# Designing a minibinder against the ascorbate-specific PTS EIIA component

The target was the ascorbate-specific PTS system EIIA component from Gammaproteobacteria.

Target sequence: MLKALLVEANAIQLQVDAKNWQEALDIAARPLLEHHFINPSYLHAIKTTTEETGPYYVFEDERFALPHARPEDGVNRLGFSLVTLKHPITIQSSPEVDLIIMLCALDGHSHIEQGLRPIFERLSDARIREQLKQATTKEEVLNLL

Starting binder sequence: HLSKMWQMVSLFEELYEKGEVDLDNDGDVERLKARMKERPGATDAQVEQAITFLLFLQPRKNQ

Backbone model:
């Protein structure tokens, strides 16, 4: 599911240079916008919620972020977008992250197990995270997931 | 951190499927937090993050 959705949206972008967290979110959202997984309101909601509530989707020990917002904020279908950063960034006052997977889901209950399980299981392994960070081809990423 | 988060998310999904928790119900949320805090090594900050993470995966029921 995760791999197929990343391929369908052409949403694997590696060694990206982003100057701040807003640009990193723009880059992650772009393939989802282009393939109609989300509306622009979804990206806006992620940024607004981050500013108002803080970066609840940052996992500091893993240097990883899983940005998302509510389905009614502008999700058209279940999707994922993966970005690795050439230079780590901070999101608000968070510790630095260098891996971003943007998530959009219509129903957080029926797809949480199927969509999030591989992310949490694979990215809990530090060796996998380091290999993802070093990857330069989409094939390398897909073989790690 | 991610494995603890997954344990908390999995607990929520189990209770949700049984009809025992609704994130729009403050009493249910407090009971869920208490169950999450019973897990070894879970911090209050991690529990609050899990609740917020789950909240922003859910549609609003009374929108």
């Amino acid at each position: 599911m995760l791999k197929a959705l990343l391929v369908e949206a052409n949403a694997i972008q590696l060694q990206v240079d982003a100057k701040n967290w807003q640009e990193a979110l723009d880059i992650a959202a772009r393939p989802l916008l282009e393939h109609h997984f989300i509306n622009p309101s979804y990206l806006h909601a992620i940024k607004t919620t981050t500013e108002e509530t803080g970066p609840y989707y940052v996992f500091e020990d893993e240097r990883f972020a899983l940005p998302h917002a509510r389905p009614e904020d502008g999700v058209n279908r279940l999707g994922f977008s993966l970005v690795t950063l050439k230079h780590p960034i901070t999101i608000q006052s968070s510790p630095e992250v260098d891996l971003i997977i943007m998530l959009c889901a219509l129903d957080g209950h029926s797809h949480i197990e199927q969509g999030l399980r591989p992310i949490f299981e694979r990215l809990s392994d530090a060796r996998i995270r380091e290999q993802l960070k070093q990857a330069t081809t989409k094939e390398e990423v897909l073989n790690l997931l | 951190h991610l494995s603890k988060m997954w344990q908390m998310v999995s607990l929520f999904e189990e209770l949700y499927e049984k009809g025992e928790v609704d994130l729009d119900n403050d009493g249910d949320v407090e009971r869920l937090k208490a169950r999450m805090k019973e897990r070894p090594g879970a911090t209050d900050a991690q529990v609050e993050q899990a609740i917020t993470f789950l909240l922003f995966l859910q549609p609003r029921k009374n929108q």

All structures and outcomes here are computed predictions, and none was checked by experiment.

## 1. L2K and F53Y

The candidate carrying L2K and F53Y came out far ahead of the starting design in the prediction. Binder Leu2, in the N-terminal loop, had nestled among target Phe59, Glu62, Phe64, Phe120 and Leu123, whereas Lys2 lay against target Ser124. The binder repositioned, and its Ser3 took over the backbone hydrogen bond to target Glu62. In helix 3, Tyr53 kept most of the phenylalanine's contacts, trading target Phe120 for Tyr57. This candidate alone could not apportion the credit, and both mutations entered the parent sequence.

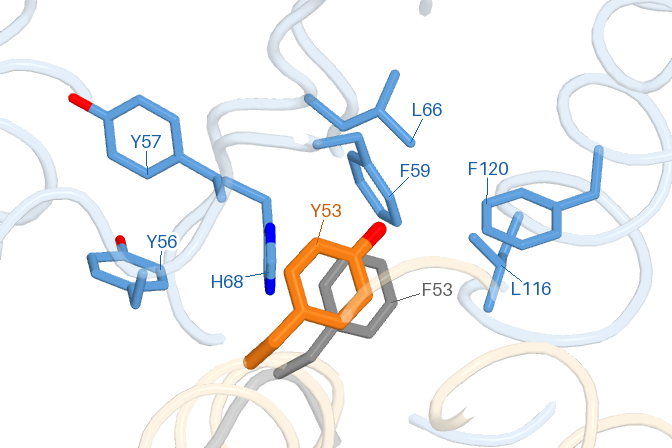
F53Y near target Tyr57, Phe59, Leu66 and His68, with the old side chain in gray, the new one in orange and target residues in blue. Each close-up shows one of several predicted models, with close polar atoms joined by dashes; the text goes by what most predictions agree on, which may be fewer bonds.

## 2. E17Y and L57H

With E17Y and L57H, the modelled interface deteriorated. Binder Glu17, in helix 1, had formed a salt bridge with target Arg117; Tyr17 instead touched target Ile112 and Glu113. In helix 3, His57 reached target Ile112 but gave up the leucine's contact with His68 and its backbone hydrogen bond to His111. Either the lost charge pair or the more polar residue at 57 could have been responsible, and neither mutation was kept.

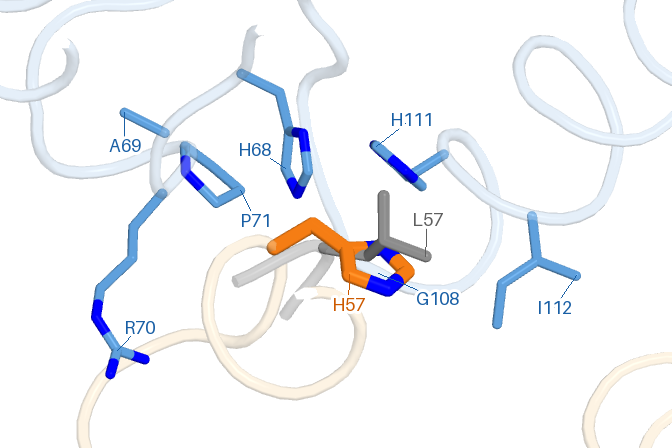
L57H beside target His68, His111 and Ile112.

## 3. H1N and P59Y

H1N together with P59Y produced a large predicted loss. Binder His1 had only grazed target Glu62, and Asn1 found no steady partner. Pro59, in the binder's C-terminal loop, had rested against target Pro71, but Tyr59 lay by target Arg117, Phe120 and Glu121 in a different binding arrangement. Removing the rigid proline may have unsettled the loop, although its effect was not isolated. The parent sequence stood.

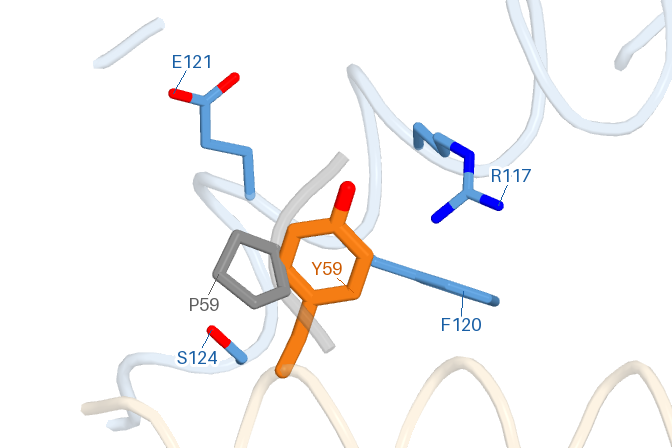
P59Y near target Arg117, Phe120 and Glu121, with the old binder superimposed on the new pose.

## 4. K2L

Restoring leucine with K2L made the candidate far less likely to bind, by the model. Binder Leu2 left target Ser124 and returned to the hydrophobic patch around Phe59, Phe64, Phe120 and Leu123. The binder moved with it, and its Ser3 lost its hold on target Glu60, Asp61 and Glu62.

Leucine touched more of the target than lysine did, yet fared much worse. A plausible reading is that lysine, which prefers solvent, stayed out of the patch and let the rest of the binder settle more favorably. Lys2 was retained.

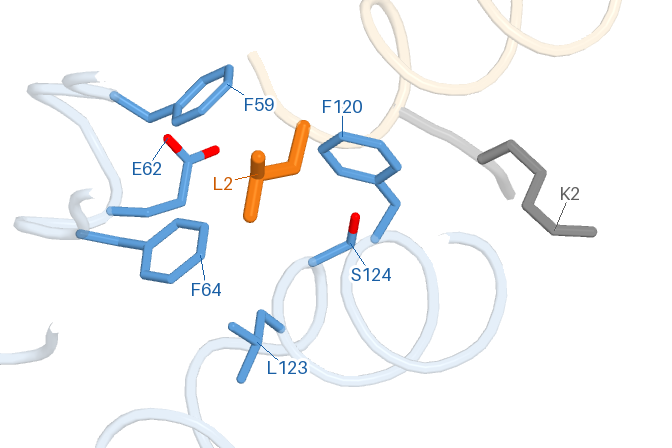
K2L near target Phe59, Phe64, Phe120, Leu123 and Ser124, with the old binder overlaid on the new pose.

## 5. F56H

The modelled interface improved with F56H. At this helix 3 position, the binder's histidine touched target Thr49, Tyr56 and Arg70, just as the phenylalanine had, so the contacts did not explain the gain. These neighbors all carry polar groups, and a smaller, polar ring may have suited them better. His56 joined the parent sequence.

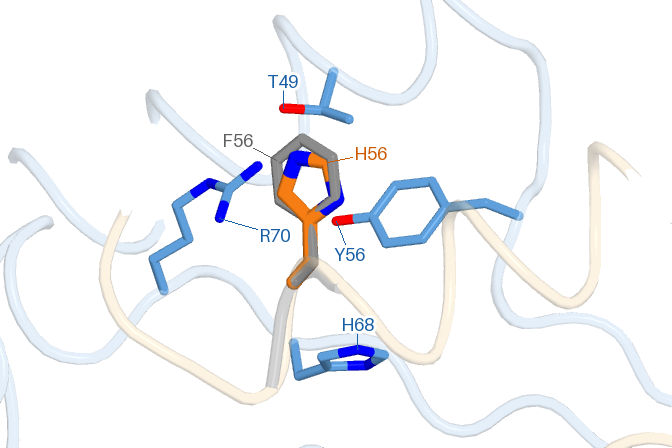
F56H among target Thr49, Tyr56, His68 and Arg70.

## 6. L57Q and R60N

The candidate combining L57Q and R60N fell far behind in the prediction. Binder Gln57 stayed against target His111 and Ile112, placing an amide where leucine had offered a nonpolar surface. In the C-terminal loop, Arg60 had formed salt bridges with target Glu72 and Asp73, while neutral Asn60 kept only the backbone hydrogen bond to Glu72. The binder also shifted, and its His1 and Lys2 lost their contacts with target Asp61 and Ser124. Both mutations were discarded.

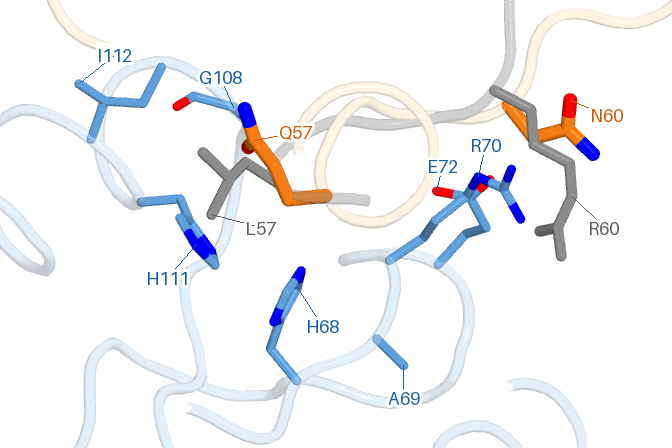
L57Q and R60N near target Arg70, Glu72, His111 and Ile112.

## 7. R60G

R60G on its own gave a predicted loss. Binder Gly60 preserved the backbone hydrogen bond to target Glu72, but had no side chain to pair with Glu72 and Asp73. Arginine therefore appeared useful despite lying near the like charge of target Arg70, probably because the acidic partners outweighed that repulsion. The loss was smaller than in the previous candidate, hinting that L57Q had carried a cost too, though asparagine and glycine need not behave alike. Arg60 stayed.

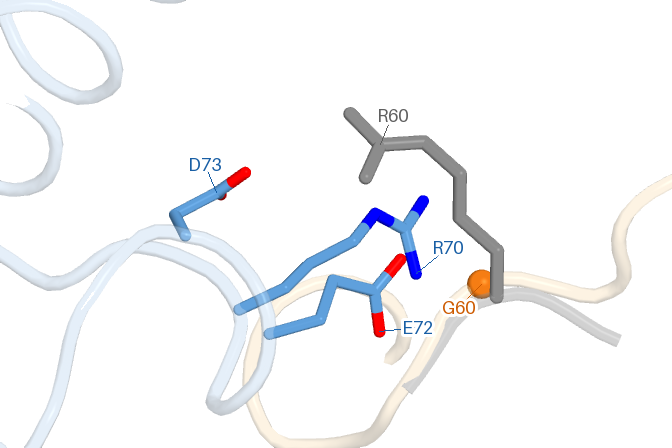
R60G beside target Arg70, Glu72 and Asp73.

## 8. Q49R

Q49R left the prediction essentially unchanged. Binder Gln49, in helix 3, had leaned on target Tyr56 and hydrogen-bonded to the backbone of target Pro55. Arg49 kept the tyrosine contact without that bond, which suggested that the bond was dispensable and that another long polar side chain could serve. The parent sequence kept glutamine.

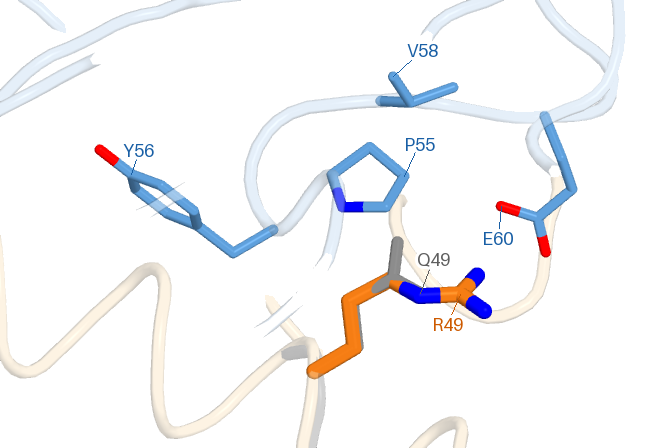
Q49R near target Pro55, Tyr56, Val58 and Glu60.

## 9. F12L and P59K

The modelled interface deteriorated sharply with F12L and P59K. In helix 1, binder Phe12 had reached target Ile112, but the smaller Leu12 made no lasting contact. Binder Lys59 touched target Glu72 in place of Pro71. The binder slid, losing the contacts of its His1 and Lys2 and bringing its Glu13 near the like-charged target Glu113. Pro59 had again been replaced in a much weaker prediction, but again alongside another mutation, so the cause remained open. Neither was carried forward.

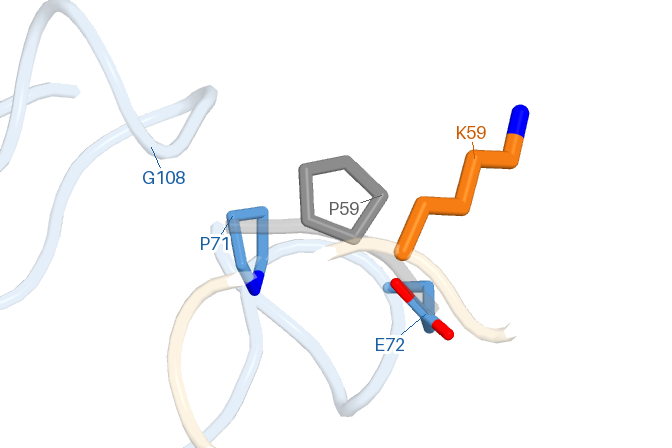
P59K near target Pro71, Glu72 and Gly108.

## 10. T52H

T52H came out behind the parent sequence in the prediction. Binder Thr52, in helix 3, had sat against target Tyr56; His52 kept that contact and also reached target Thr53. The added contact did not explain a loss, though the bulkier ring may have fitted less comfortably than compact threonine. Thr52 was kept.

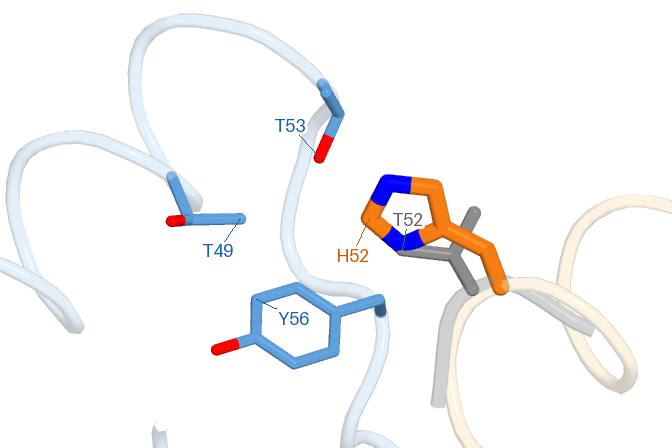
T52H beside target Thr49, Thr53 and Tyr56.

## 11. S10N

S10N brought neither a predicted gain nor a loss. Serine and asparagine at this position in the binder's helix 1 both only brushed target Phe120. Exchanging small polar residues at the edge of an interface often matters little, and the parent sequence stayed as it was.

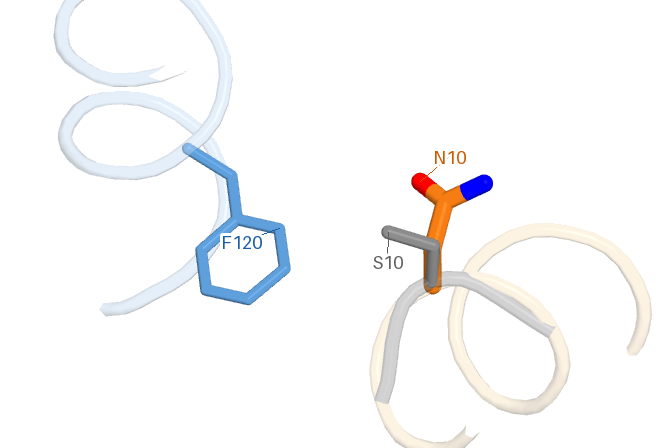
S10N near target Phe120.

## 12. Y53F

The reversion Y53F made the candidate more likely to bind, by the model. Like the tyrosine, binder Phe53 sat among target Tyr56, Tyr57, Phe59, Leu66 and His68, with a backbone hydrogen bond to His68, and it also touched target Leu116. Burying a hydroxyl is costly without a good partner, so this largely nonpolar pocket probably preferred the plain ring. Together with K2L, the result pointed to Lys2 as the source of the first candidate's gain. Phe53 returned to the parent sequence, alongside Lys2 and His56.

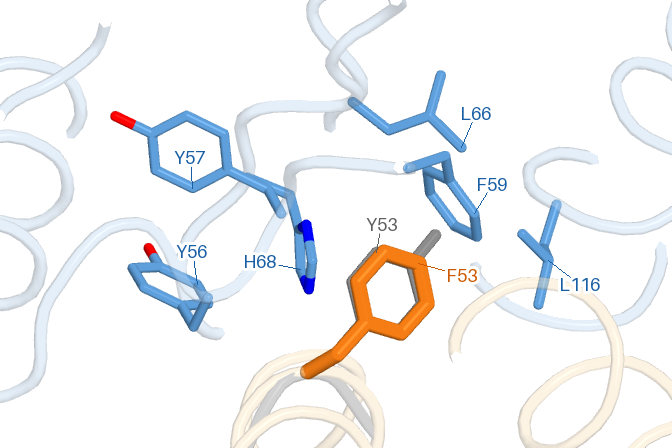
Y53F among target Tyr56, Tyr57, Phe59, Leu66, His68 and Leu116.

## 13. H56N

With H56N, the prediction held level. Binder Asn56 kept the contact with target Tyr56 and the backbone-to-backbone hydrogen bond with Arg70, but no longer nestled against Thr49 or Arg70. Binder Thr52 meanwhile reached target Thr53. A ring was apparently unnecessary at 56, consistent with polarity having been histidine's advantage over phenylalanine. His56 remained.

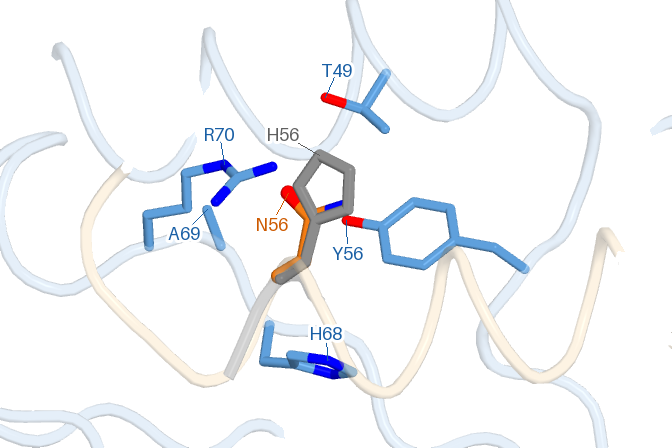
H56N near target Thr49, Tyr56 and Arg70.

## 14. M5F

A large predicted loss followed M5F. Both methionine and phenylalanine at this helix 1 position touched target Phe59, but the surrounding contacts changed. Binder Ser3 lost contact with target Glu60 and Asp61, and Lys2 lost its hydrogen bond to the target Ser124 backbone. New interactions, including a salt bridge from binder Glu13 to target Arg117, did not compensate. The rigid ring may have disturbed an N-terminal fit that flexible methionine allowed, and Met5 was retained.

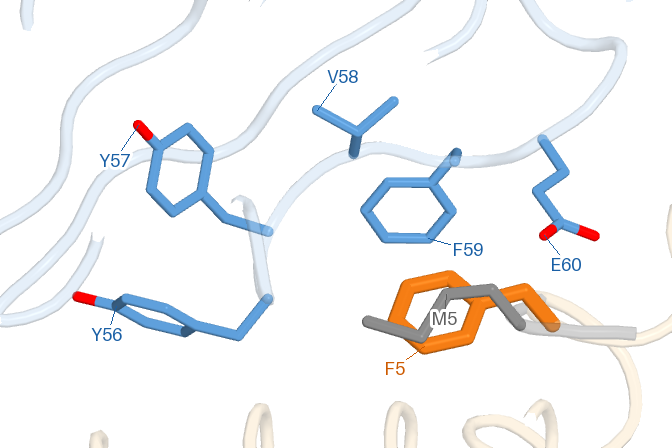
M5F beside target Val58, Phe59 and Glu60.

## 15. Q49K and H56Q

The candidate with Q49K and H56Q finished about even with the parent sequence in the prediction. Binder Lys49 stayed on target Tyr56 and hydrogen-bonded to the backbone of Val58 instead of Pro55. Binder Gln56 kept target Thr49 and Tyr56 as neighbors and added a hydrogen bond to Arg70, while a few contacts elsewhere lapsed. Offsetting effects were possible, but the result agreed with the earlier tolerance for polar residues at both positions. Neither mutation was adopted.

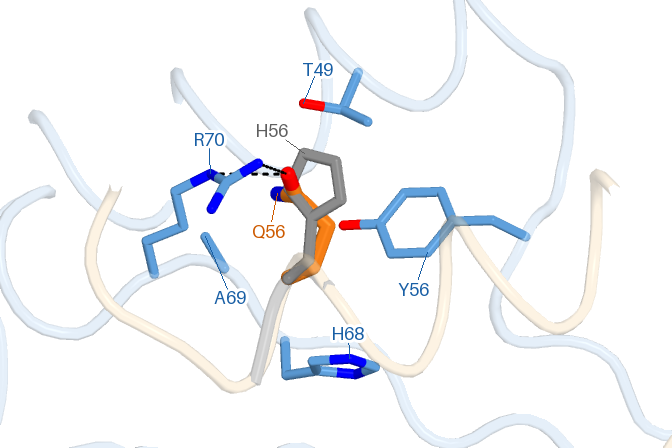
H56Q near target Thr49, Tyr56 and Arg70.

## 16. W6F

W6F made no clear difference to the modelled interface. Binder Trp6, in helix 1, covered target Phe59, Glu62, Phe64, Phe120, Leu123 and Ser124, much the same patch that Leu2 had once occupied. Phe6 reached all of these except Leu123, although binder Lys2, Lys4 and Val9 each gave up a contact. A smaller aromatic ring seemed sufficient, but with no gain the parent sequence kept Trp6.

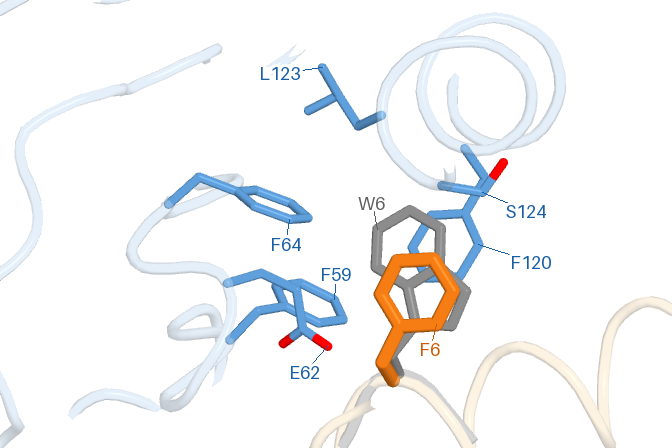
W6F against target Phe59, Phe64, Phe120 and Leu123.

## 17. E13K

The charge reversal E13K left the candidate about as likely to bind, by the model. In helix 1, binder Lys13 lay along target Leu116 and Phe120 as the glutamate had, despite now being near the positive target Arg117. The nonpolar stem common to both side chains may have mattered more than the charge at the tip. Glu13 stayed.

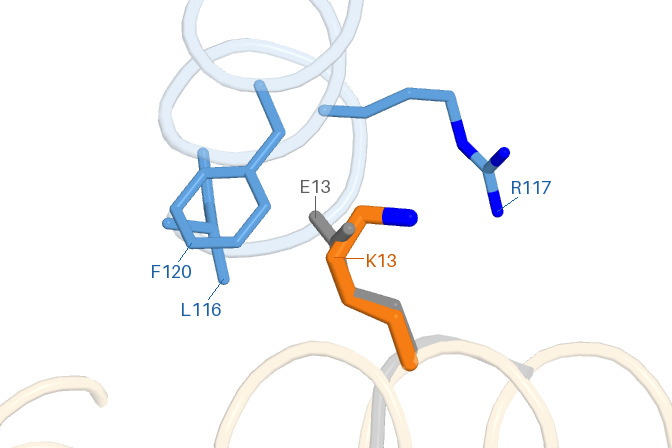
E13K near target Leu116, Arg117 and Phe120.

## 18. L55M

The prediction hardly moved with L55M. This helix 3 residue of the binder hydrogen-bonded to target Arg70 through its backbone, which methionine could do as well as leucine. Binder Thr52 picked up a contact with target Thr53, to no evident benefit, and Leu55 was kept.

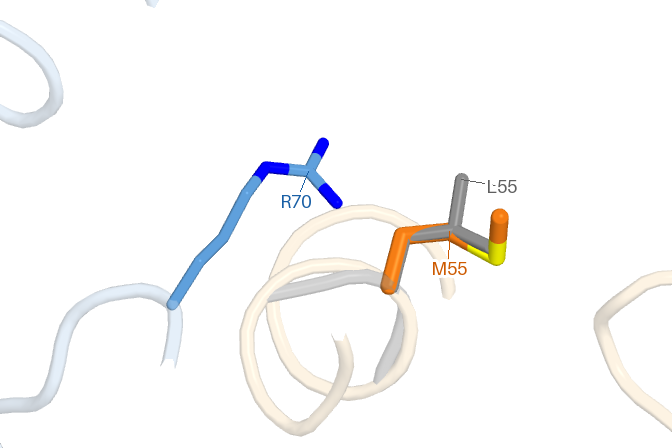
L55M beside target Arg70.

## What this target wants from a binder

The best design was candidate 12, which differed from the start only by L2K and F56H. It came out far ahead of the starting design in the prediction, with a confidently modelled interface.

Final binder sequence: HKSKMWQMVSLFEELYEKGEVDLDNDGDVERLKARMKERPGATDAQVEQAITFLLHLQPRKNQ

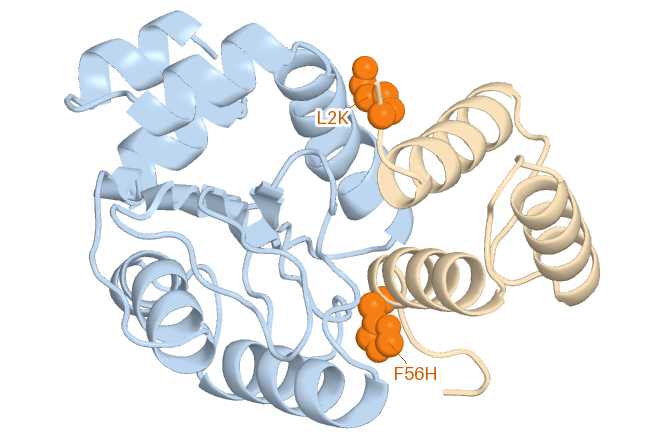
The final complex, with the target in pale blue, the binder in pale orange and the side chains that differ from the start as orange spheres.

The predictions favored a hydrophobic center built on two aromatic binder residues. Position 53 did better as phenylalanine than as tyrosine in the pocket lined by target Phe59, Leu66, His68 and Leu116. Position 6 accepted tryptophan or phenylalanine over target Phe59, Phe64 and Phe120. Flexible Met5 and compact Thr52 were preferred to the ring-bearing residues tried in their place.

Around that center, the predictions favored polar side chains. Lysine at binder position 2 was the strongest preference, accompanying an arrangement in which the binder's N-terminus held target Glu60, Asp61 and Glu62. Histidine was preferred to phenylalanine at 56, with asparagine and probably glutamine doing about as well. Arginine at 60 paired with target Glu72 and Asp73. Binder positions 10, 13, 49 and 55 tolerated the substitutions tried.

The predictions argued against leucine at 2, phenylalanine at 5, histidine at 52 and removing the positive side chain at 60. Binder His1, Phe12, Glu17, Leu57 and Pro59 also looked safer left alone, although they were changed only in pairs. Reaching more target residues did not reliably help, and the largest predicted losses all came with a repositioned binder or disrupted N-terminal contacts.